# A nanobody against an actinomycete head-tail adaptor protein

The target was a head-tail adaptor protein from Actinomycetes, or possibly one domain of it.

Target sequence: MSLNQLLTQPLSVQTMGAPTKDAYGDEIPGGLGTPFVVLGFLEQKASVEFQADRDTTVSDWVAHMRVTRLSGATWIPTLIGHLDQITFQGQLFQVNGVPEHAYNPRLQAVSHLICKLVAISG

Starting nanobody (VHH): QVQLQESGGGLVQAGGSLRLSCTASGRLFSRSDMGWFRQAPGKEREFVATVSRSGGSTDYADSVKGRFTISRDNAKNTVYLQMNSLKPEDTAVYYCAAVVQLGDDELDPFVYWGQGTQVTVSS

Co-folded model of the target and the binder:
């Protein structure tokens, strides 16, 4: 089974704009860009976070994404980075860290993207 | 399979113009959608412009529409970015990218990047 047969689910991506400064030098958070779709899939990895109440379970997520997406009739590279947001099936995630570019030496090219995610709403 | 080399960057005053070139080596240029991207210091790389492999379709980021023009010359294996009415906000390293379909329906298009050329727009 080829990787493309697994990278089939639509992920809605919004890039996070750079923060700016107000007239007093205080940081203003960046805004979200226009959503675009990248094909891929999400993988949930369970983790356990110990807290005083012990009722909280924190799950880690990973997105596997194609390296290209459509922009109109033209294919362009998928651009996604730290703090960008992914929506999938109504659930919101944020990219945590620098995405991994999985290199395929046979093709001398990046074959797919791997993004660590945190759920930020549910 | 594709090596990309950008050129034409430099220092220019606001309101000025520059023309970037990206020359591809290899046999796959005519099968590639081509694009320009840029990355300012401390920011993520962002889309600037793209042109389809036939040259029939183009697209631009909103921030550059009306000022930048992408074009390609398949006989010279070259894609161009004409940048007019430059602003200090256009200061960045500009990267050429090729999106190549290898002809197998089961394979994604692949992406090749150039090493970048610096554009600096002084106020």
């Amino acid at each position: 089974m080829s990787l493309n047969q697994l990278l089939t689910q639509p992920l809605s991506v919004q890039t996070m704009g750079a923060p700016t400064k107000d007239a007093y030098g205080d940081e203003i958070p960046g805004g979200l860009g226009t959503p675009f779709v990248v094909l891929g899939f999400l993988e949930q990895k369970a983790s356990v976070e110990f807290q005083a109440d012990r009722d909280t379970t924190v799950s880690d997520w990973v997105a596997h994404m194609r390296v290209t997406r459509l922009s109109g009739a033209t294919w362009i590279p998928t651009l996604i980075g730290h703090l960008d947001q992914i929506t999938f099936q109504g659930q919101l995630f944020q990219v945590n860290g620098v995405p991994e570019h999985a290199y395929n030496p046979r093709l001398q090219a990046v074959s797919h993207l791997i993004c660590k995610l945190v759920a930020i709403s549910g | 399979q594709v090596q990309l080399q950008e050129s034409g960057g430099g220092l220019v005053q606001a309101g000025g113009s520059l023309r970037l070139s990206c020359t591809a080596s290899g046999r796959l240029f005519s099968r590639s959608d081509m694009g320009w991207f840029r990355q300012a210091p401390g920011k993520e790389r962002e889309f600037v412009a793209t042109v389809s492999r036939s040259g029939g379709s183009t697209d631009y980021a909103d921030s550059v529409k009306g000022r930048f023009t992408i074009s390609r010359d398949n006989a010279k294996n070259t894609v161009y970015l004409q940048m007019n009415s430059l602003k200090p906000e256009d200061t960045a390293v500009y990267y050429c990218a090729a999106v190549v379909q290898l002809g197998d329906d089961e394979l994604d298009p692949f992406v090749y990047w150039g090493q970048g050329t610096q554009v600096t727009v002084s106020s």

Numbering ran sequentially along each chain and followed no antibody scheme. The site centred on a target strand comprising Thr74, Trp75, Ile76 and Pro77. Around it lay the target's Arg66 to Thr68, Leu79, Leu107 to Ala109, and the helical residue Asn4.

In the starting nanobody, Asp33 of CDR1 hydrogen-bonded to the backbone of this strand. Thr50 of CDR2, Val99 and Val111 of CDR3, and the framework aromatics Phe37, Phe47 and Trp113 were among the residues packed along it.

All structures and binding effects were computed, so they are plausible estimates rather than measurements. Each trial was made on the best design so far, called the baseline, and compared with it.

## 1. p.Phe110Thr

Phe110 in CDR3 had rested against target Ala109. The prediction for replacing it with threonine was favorable, and the edit entered the baseline.

Thr110 only grazed target Ala109, and framework Lys43 lost its contact with target Ala18. The aromatic ring was apparently dispensable, although the contacts did not explain the gain.

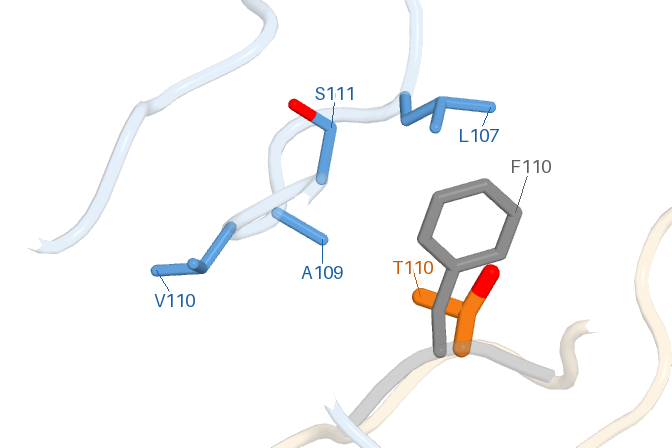
The p.Phe110Thr edit, with the old side chain gray, the new one orange, and target Leu107, Ala109, Val110 and Ser111 blue. In every panel, a dashed line is a polar contact in that particular model; the discussion ignores those that don't recur across predictions.

## 2. p.Tyr112Arg

Tyr112 in CDR3 had hydrogen-bonded to the backbone of target Leu107. Swapping in arginine was predicted to leave an about equally good binder, so the baseline kept tyrosine.

Arg112 bonded to the backbone of target Gln108 instead. One long hydrogen-bond donor probably stood in for the other.

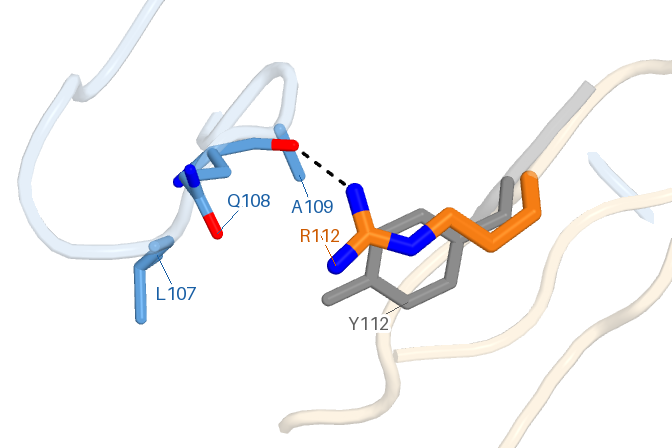
The p.Tyr112Arg edit beside target Leu107, Gln108 and Ala109.

## 3. p.Thr110Val

Binder Thr110, in marginal contact with target Ala109, became the similarly shaped valine. Against the baseline, the variant ranked about equally for predicted binding and was not kept.

Valine restored packing against target Ala109. Since phenylalanine had also made that contact without advantage, it seemed to be worth little, and the threonine hydroxyl appeared inessential too.

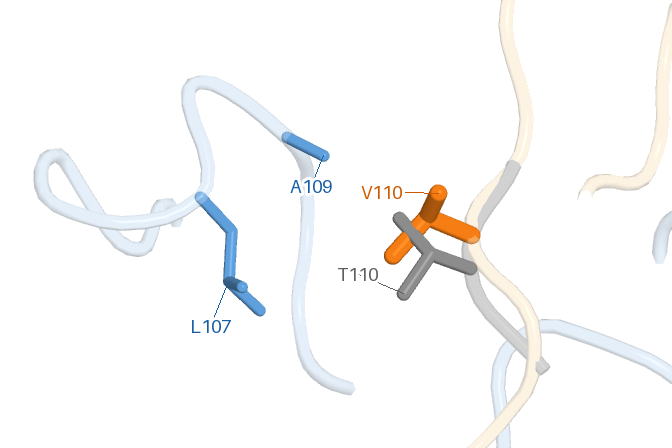
The p.Thr110Val edit beside target Leu107 and Ala109.

## 4. p.Asp33Glu

Asp33 in CDR1 had lain against target Thr74 and bonded to the backbone of target Trp75. Lengthening it to glutamate had an unfavorable computed effect, and the baseline stood.

Glu33 kept both interactions. Elsewhere, binder Glu44 reached target Gly81 and His82, and the backbone of binder Pro109 bonded to target Thr68, while binder Asp59 lost its bond to target Ser71. Accommodating the extra methylene may have forced a poorer overall fit.

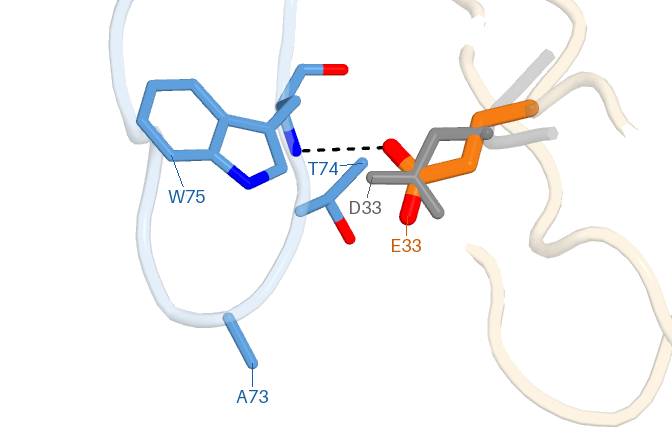
The p.Asp33Glu edit beside target Ala73, Thr74 and Trp75.

## 5. p.Asp33Ala

This edit removed the carboxylate of binder Asp33, the partner of target Thr74 and Trp75. Alanine was predicted to make the nanobody a far weaker binder and was discarded.

The variant could not be placed reliably on the target, so its contacts were unknown. A methyl side chain cannot hydrogen-bond, and the result suggested that aspartate had anchored the nanobody to the strand.

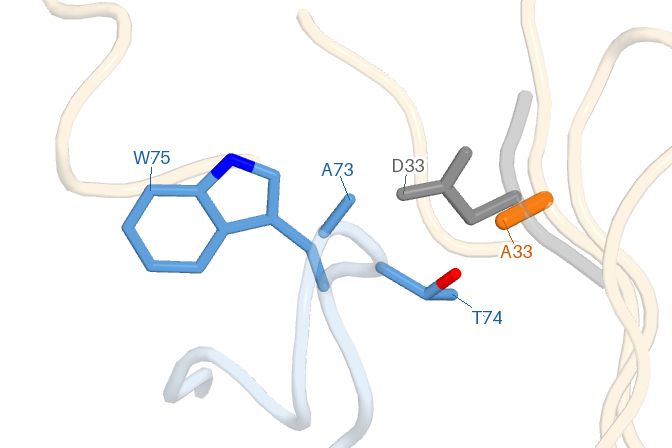
The site of p.Asp33Ala, with target Ala73, Thr74 and Trp75.

## 6. p.Arg53Leu

Arg53 in CDR2 had only brushed target Trp75. The leucine variant ranked about level with the baseline for predicted binding, and arginine stayed.

Leu53 found no consistent partner. Packing appeared elsewhere, including binder Phe37 against target Ile76 and binder Ala97 against target Pro77, without net benefit. The positive charge at this position seemed unnecessary.

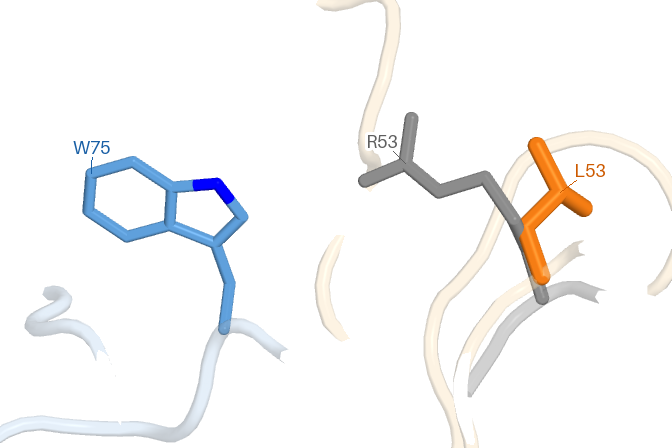
The p.Arg53Leu edit near target Trp75.

## 7. p.Pro109Lys

Pro109 in CDR3 had sat against target Trp75. The modelled effect of lysine was favorable, and it joined Thr110 in the baseline.

Lys109 still met target Trp75, while binder Leu102, Leu107 and Thr110 gained contacts with target Leu107, Arg66 and Ala109, respectively. Lysine's methylene chain can lie along an indole ring, and removing proline's constraint may have let this version of the loop settle more closely.

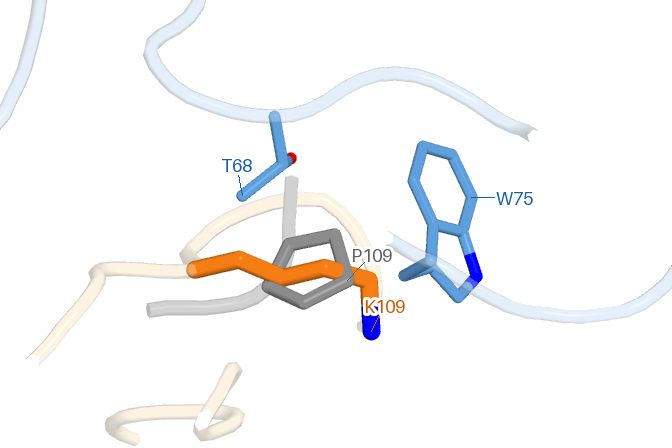
The p.Pro109Lys edit beside target Thr68 and Trp75.

## 8. p.Leu107Asn + p.Lys109His + p.Val111Leu

In CDR3, Leu107 had touched target Arg66, Lys109 target Trp75, and Val111 target Val67 and Pro77. Swapping in asparagine, histidine and leucine gave a stronger predicted binder, which became the baseline.

Asn107 used its backbone to hydrogen-bond to target Arg66, while His109 and Leu111 kept their predecessors' partners. Binder Tyr112 gained a bond to the backbone of target Leu107 and contact with target Ala109, and binder Gln1 met target Gln108. Contacts made by binder Phe47, Asp59 and Leu102 lapsed. The larger Leu111 may have covered its hydrophobic patch more fully, but no single edit could be credited.

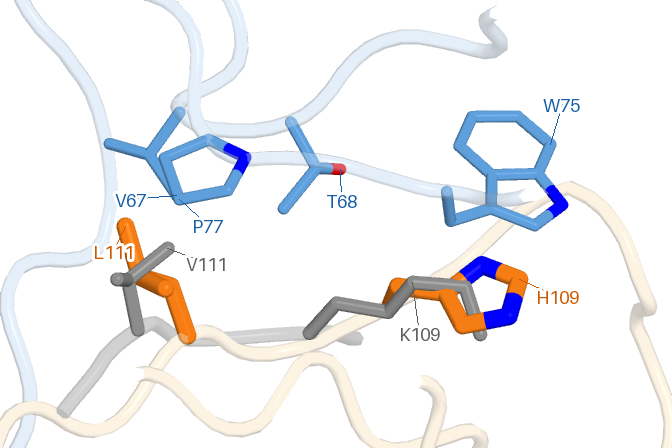
The p.Lys109His + p.Val111Leu edits beside target Val67, Thr68, Trp75 and Pro77.

## 9. p.Arg53Tyr

Binder Arg53, still at the fringe of target Trp75, became tyrosine. The variant ranked far below the baseline for predicted binding and was dropped.

Like leucine before it, Tyr53 made no persistent contact, although binder Phe47 regained target Ile76 and binder Thr50 bonded to target Thr74. These contacts did not account for the loss. The bulky ring may have disturbed CDR2 in a way that leucine, tested in an earlier baseline, had not.

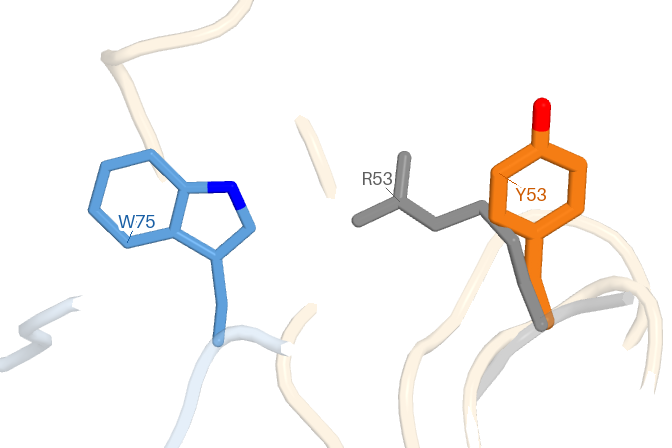
The p.Arg53Tyr edit near target Trp75.

## 10. p.Tyr112His

Binder Tyr112 had bonded to the backbone of target Leu107 and leaned on target Ala109. The prediction for histidine was strongly unfavorable, so tyrosine remained.

His112 merely skimmed target Gln108 and Ala109, and new contacts from binder Asp59, His109 and Thr110 did not compensate. Given the earlier tolerance of arginine, reach seemed more important than aromaticity: histidine was probably too short to bond to this stretch of backbone.

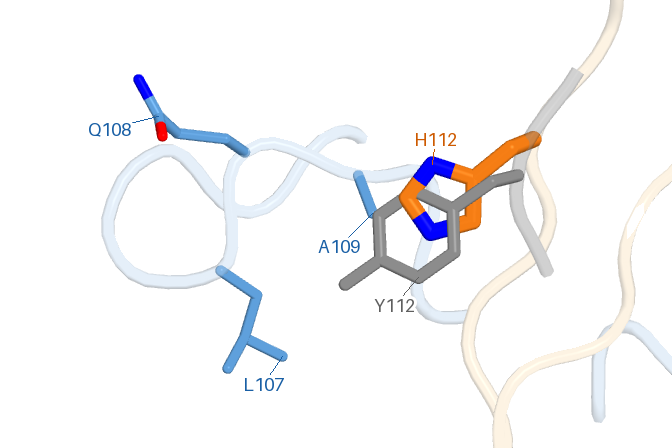
The p.Tyr112His edit beside target Leu107, Gln108 and Ala109.

## 11. p.Asp33Pro

In this baseline, binder Asp33 touched target Thr74 and Trp75 and bonded to the latter's backbone. Introducing proline was expected to leave a much weaker binder, and the edit was rejected.

As with alanine, no dependable binding arrangement emerged. Proline's side chain could not supply the hydrogen bond, and its ring may also have distorted the nanobody's backbone.

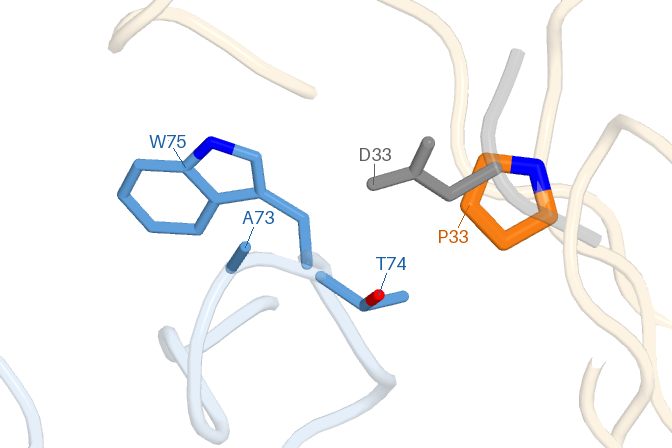
The site of p.Asp33Pro, with target Ala73, Thr74 and Trp75.

## 12. p.Asp33Ser

Serine next replaced binder Asp33 against target Thr74 and Trp75. Compared with the baseline, the variant ranked much lower for computed binding and was set aside.

Ser33 kept a bond to the backbone of target Trp75 but lost the packing, and binder Thr50 parted from target Thr74. A hydrogen bond alone thus appeared insufficient. Together with the milder penalty for glutamate, this suggested that both the carboxylate and its reach mattered.

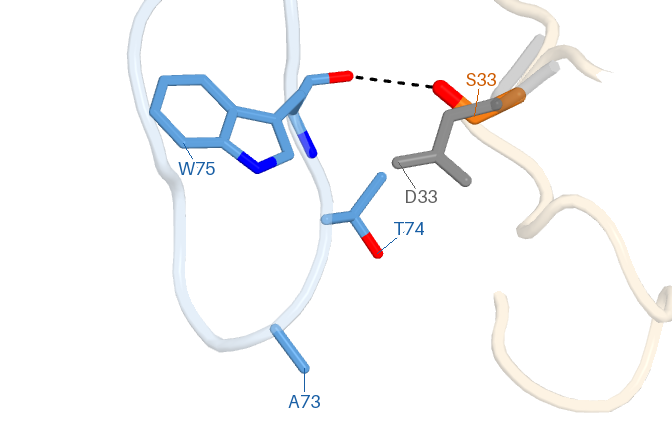
The p.Asp33Ser edit beside target Ala73, Thr74 and Trp75.

## 13. p.His109Pro

Binder His109, lying against target Trp75, reverted to the original proline. The edit had no appreciable predicted effect, and the baseline kept histidine.

Pro109 maintained that contact, while binder Thr50 lost its packing with target Thr74. The earlier benefit of replacing proline may therefore have been specific to lysine or dependent on the neighboring loop residues.

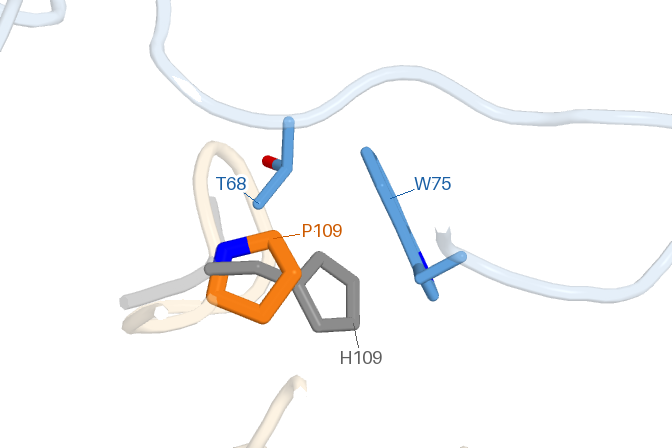
The p.His109Pro edit beside target Thr68 and Trp75.

## 14. p.Ser52Gly + p.Glu106Ser + p.Leu111Gln

Ser52 in CDR2 had lightly touched target Ala73 and Thr74. In CDR3, Glu106 had grazed target Trp75, and Leu111 had covered target Val67 and Pro77. The three replacements left a far weaker predicted binder, and none was retained.

Gly52 and Ser106 remained peripheral, and Gln111 kept leucine's partners. Binder Thr110 gained contacts with target Ala109 and Val110, but binder Tyr112 lost both its hydrogen bond and its packing. A polar amide on a hydrophobic patch was one plausible cost and a looser CDR2 another, but the trial could not separate them.

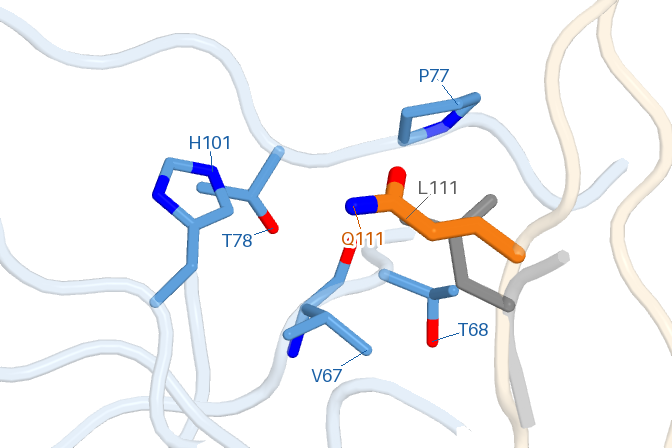
The p.Leu111Gln edit among target Val67, Thr68, Pro77, Thr78 and His101.

## 15. p.Val99Trp + p.His109Thr + p.Leu111Phe

Val99 in CDR3 had nestled among target Thr68, Trp75, Ile76 and Pro77. Binder His109 had met target Trp75, and binder Leu111 target Val67 and Pro77. The triple variant ranked far below the baseline for modelled binding and was not adopted.

The nanobody shifted on the target. Trp99 lay along the central strand and bonded to the backbone of target Trp75, while binder Asp33 lost that bond and its contact with target Thr74. Thr109 formed a backbone-to-backbone bond with target Val110, which Phe111 also reached. The added aromatic bulk may have levered the anchor away, though no edit was tested alone.

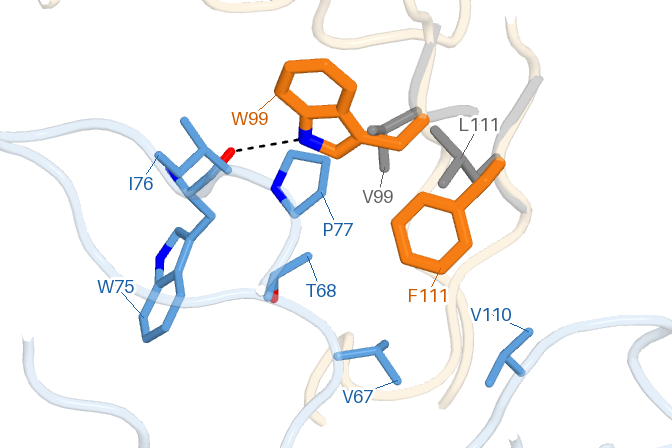
The p.Val99Trp + p.Leu111Phe edits, with the old binder laid onto the new pose, among target Val67, Thr68, Trp75, Ile76, Pro77 and Val110.

## 16. p.Ser52Lys

Binder Ser52 had made only glancing contact with target Ala73 and Thr74. The computed effect of lysine was strongly unfavorable, and the baseline was unchanged.

Lys52 bonded to the backbone of target Ala73 and pressed against target Thr74, and CDR3 gained contacts too. However, binder Asp33 lost its hydrogen bond and its packing with target Thr74, and binder Gln1 left target Gln108. The long side chain probably displaced an anchor worth more than the new interactions.

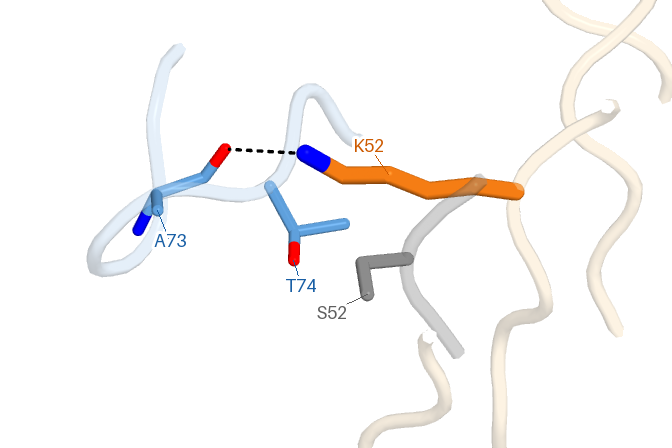
The p.Ser52Lys edit beside target Ala73 and Thr74.

## The final design and the target's preferences

The best design came from trial 8 and carried p.Leu107Asn + p.Pro109His + p.Phe110Thr + p.Val111Leu, all in CDR3. It ranked far above the start for predicted binding, and its interface was modelled with confidence.

Final nanobody: QVQLQESGGGLVQAGGSLRLSCTASGRLFSRSDMGWFRQAPGKEREFVATVSRSGGSTDYADSVKGRFTISRDNAKNTVYLQMNSLKPEDTAVYYCAAVVQLGDDENDHTLYWGQGTQVTVSS

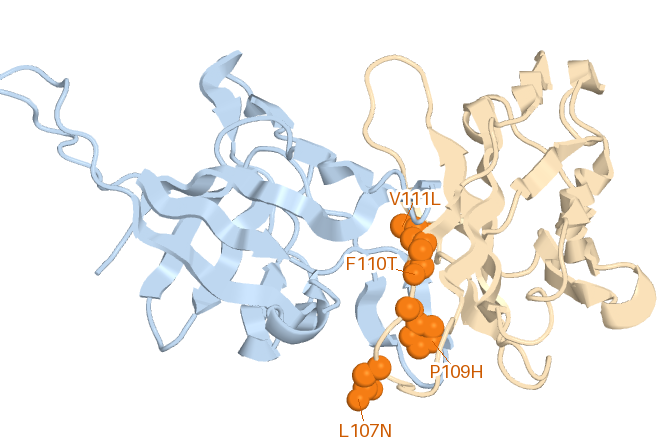
The final complex, with the target pale blue, the nanobody pale orange, and side chains that differ from the start as orange spheres.

Above all, the predictions favored aspartate at binder position 33, bonded to the backbone of target Trp75. Every replacement fared worse, as did the variants that dislodged it indirectly. Binder Phe37, Thr50, Val99 and Trp113 supplied the packing along the same strand, although none was tested individually.

In CDR3, the favored design combined a compact valine at 99 with leucine at 111, over target Val67 and Pro77, and Asn107 against target Arg66, with support coming only from combined edits. Binder position 112 did best with a long hydrogen-bond donor, tyrosine or arginine, and position 110 with a small branched residue, threonine or valine. Position 109 was more permissive, with lysine, histidine and proline all able to lie against target Trp75.

The predictions disfavored lysine at binder position 52, tyrosine at 53 and histidine at 112, along with the combinations that put glutamine at 111 or large aromatics at 99 and 111. They favored refining CDR3 around an undisturbed Asp33, whose loss was not repaid by extra contacts elsewhere.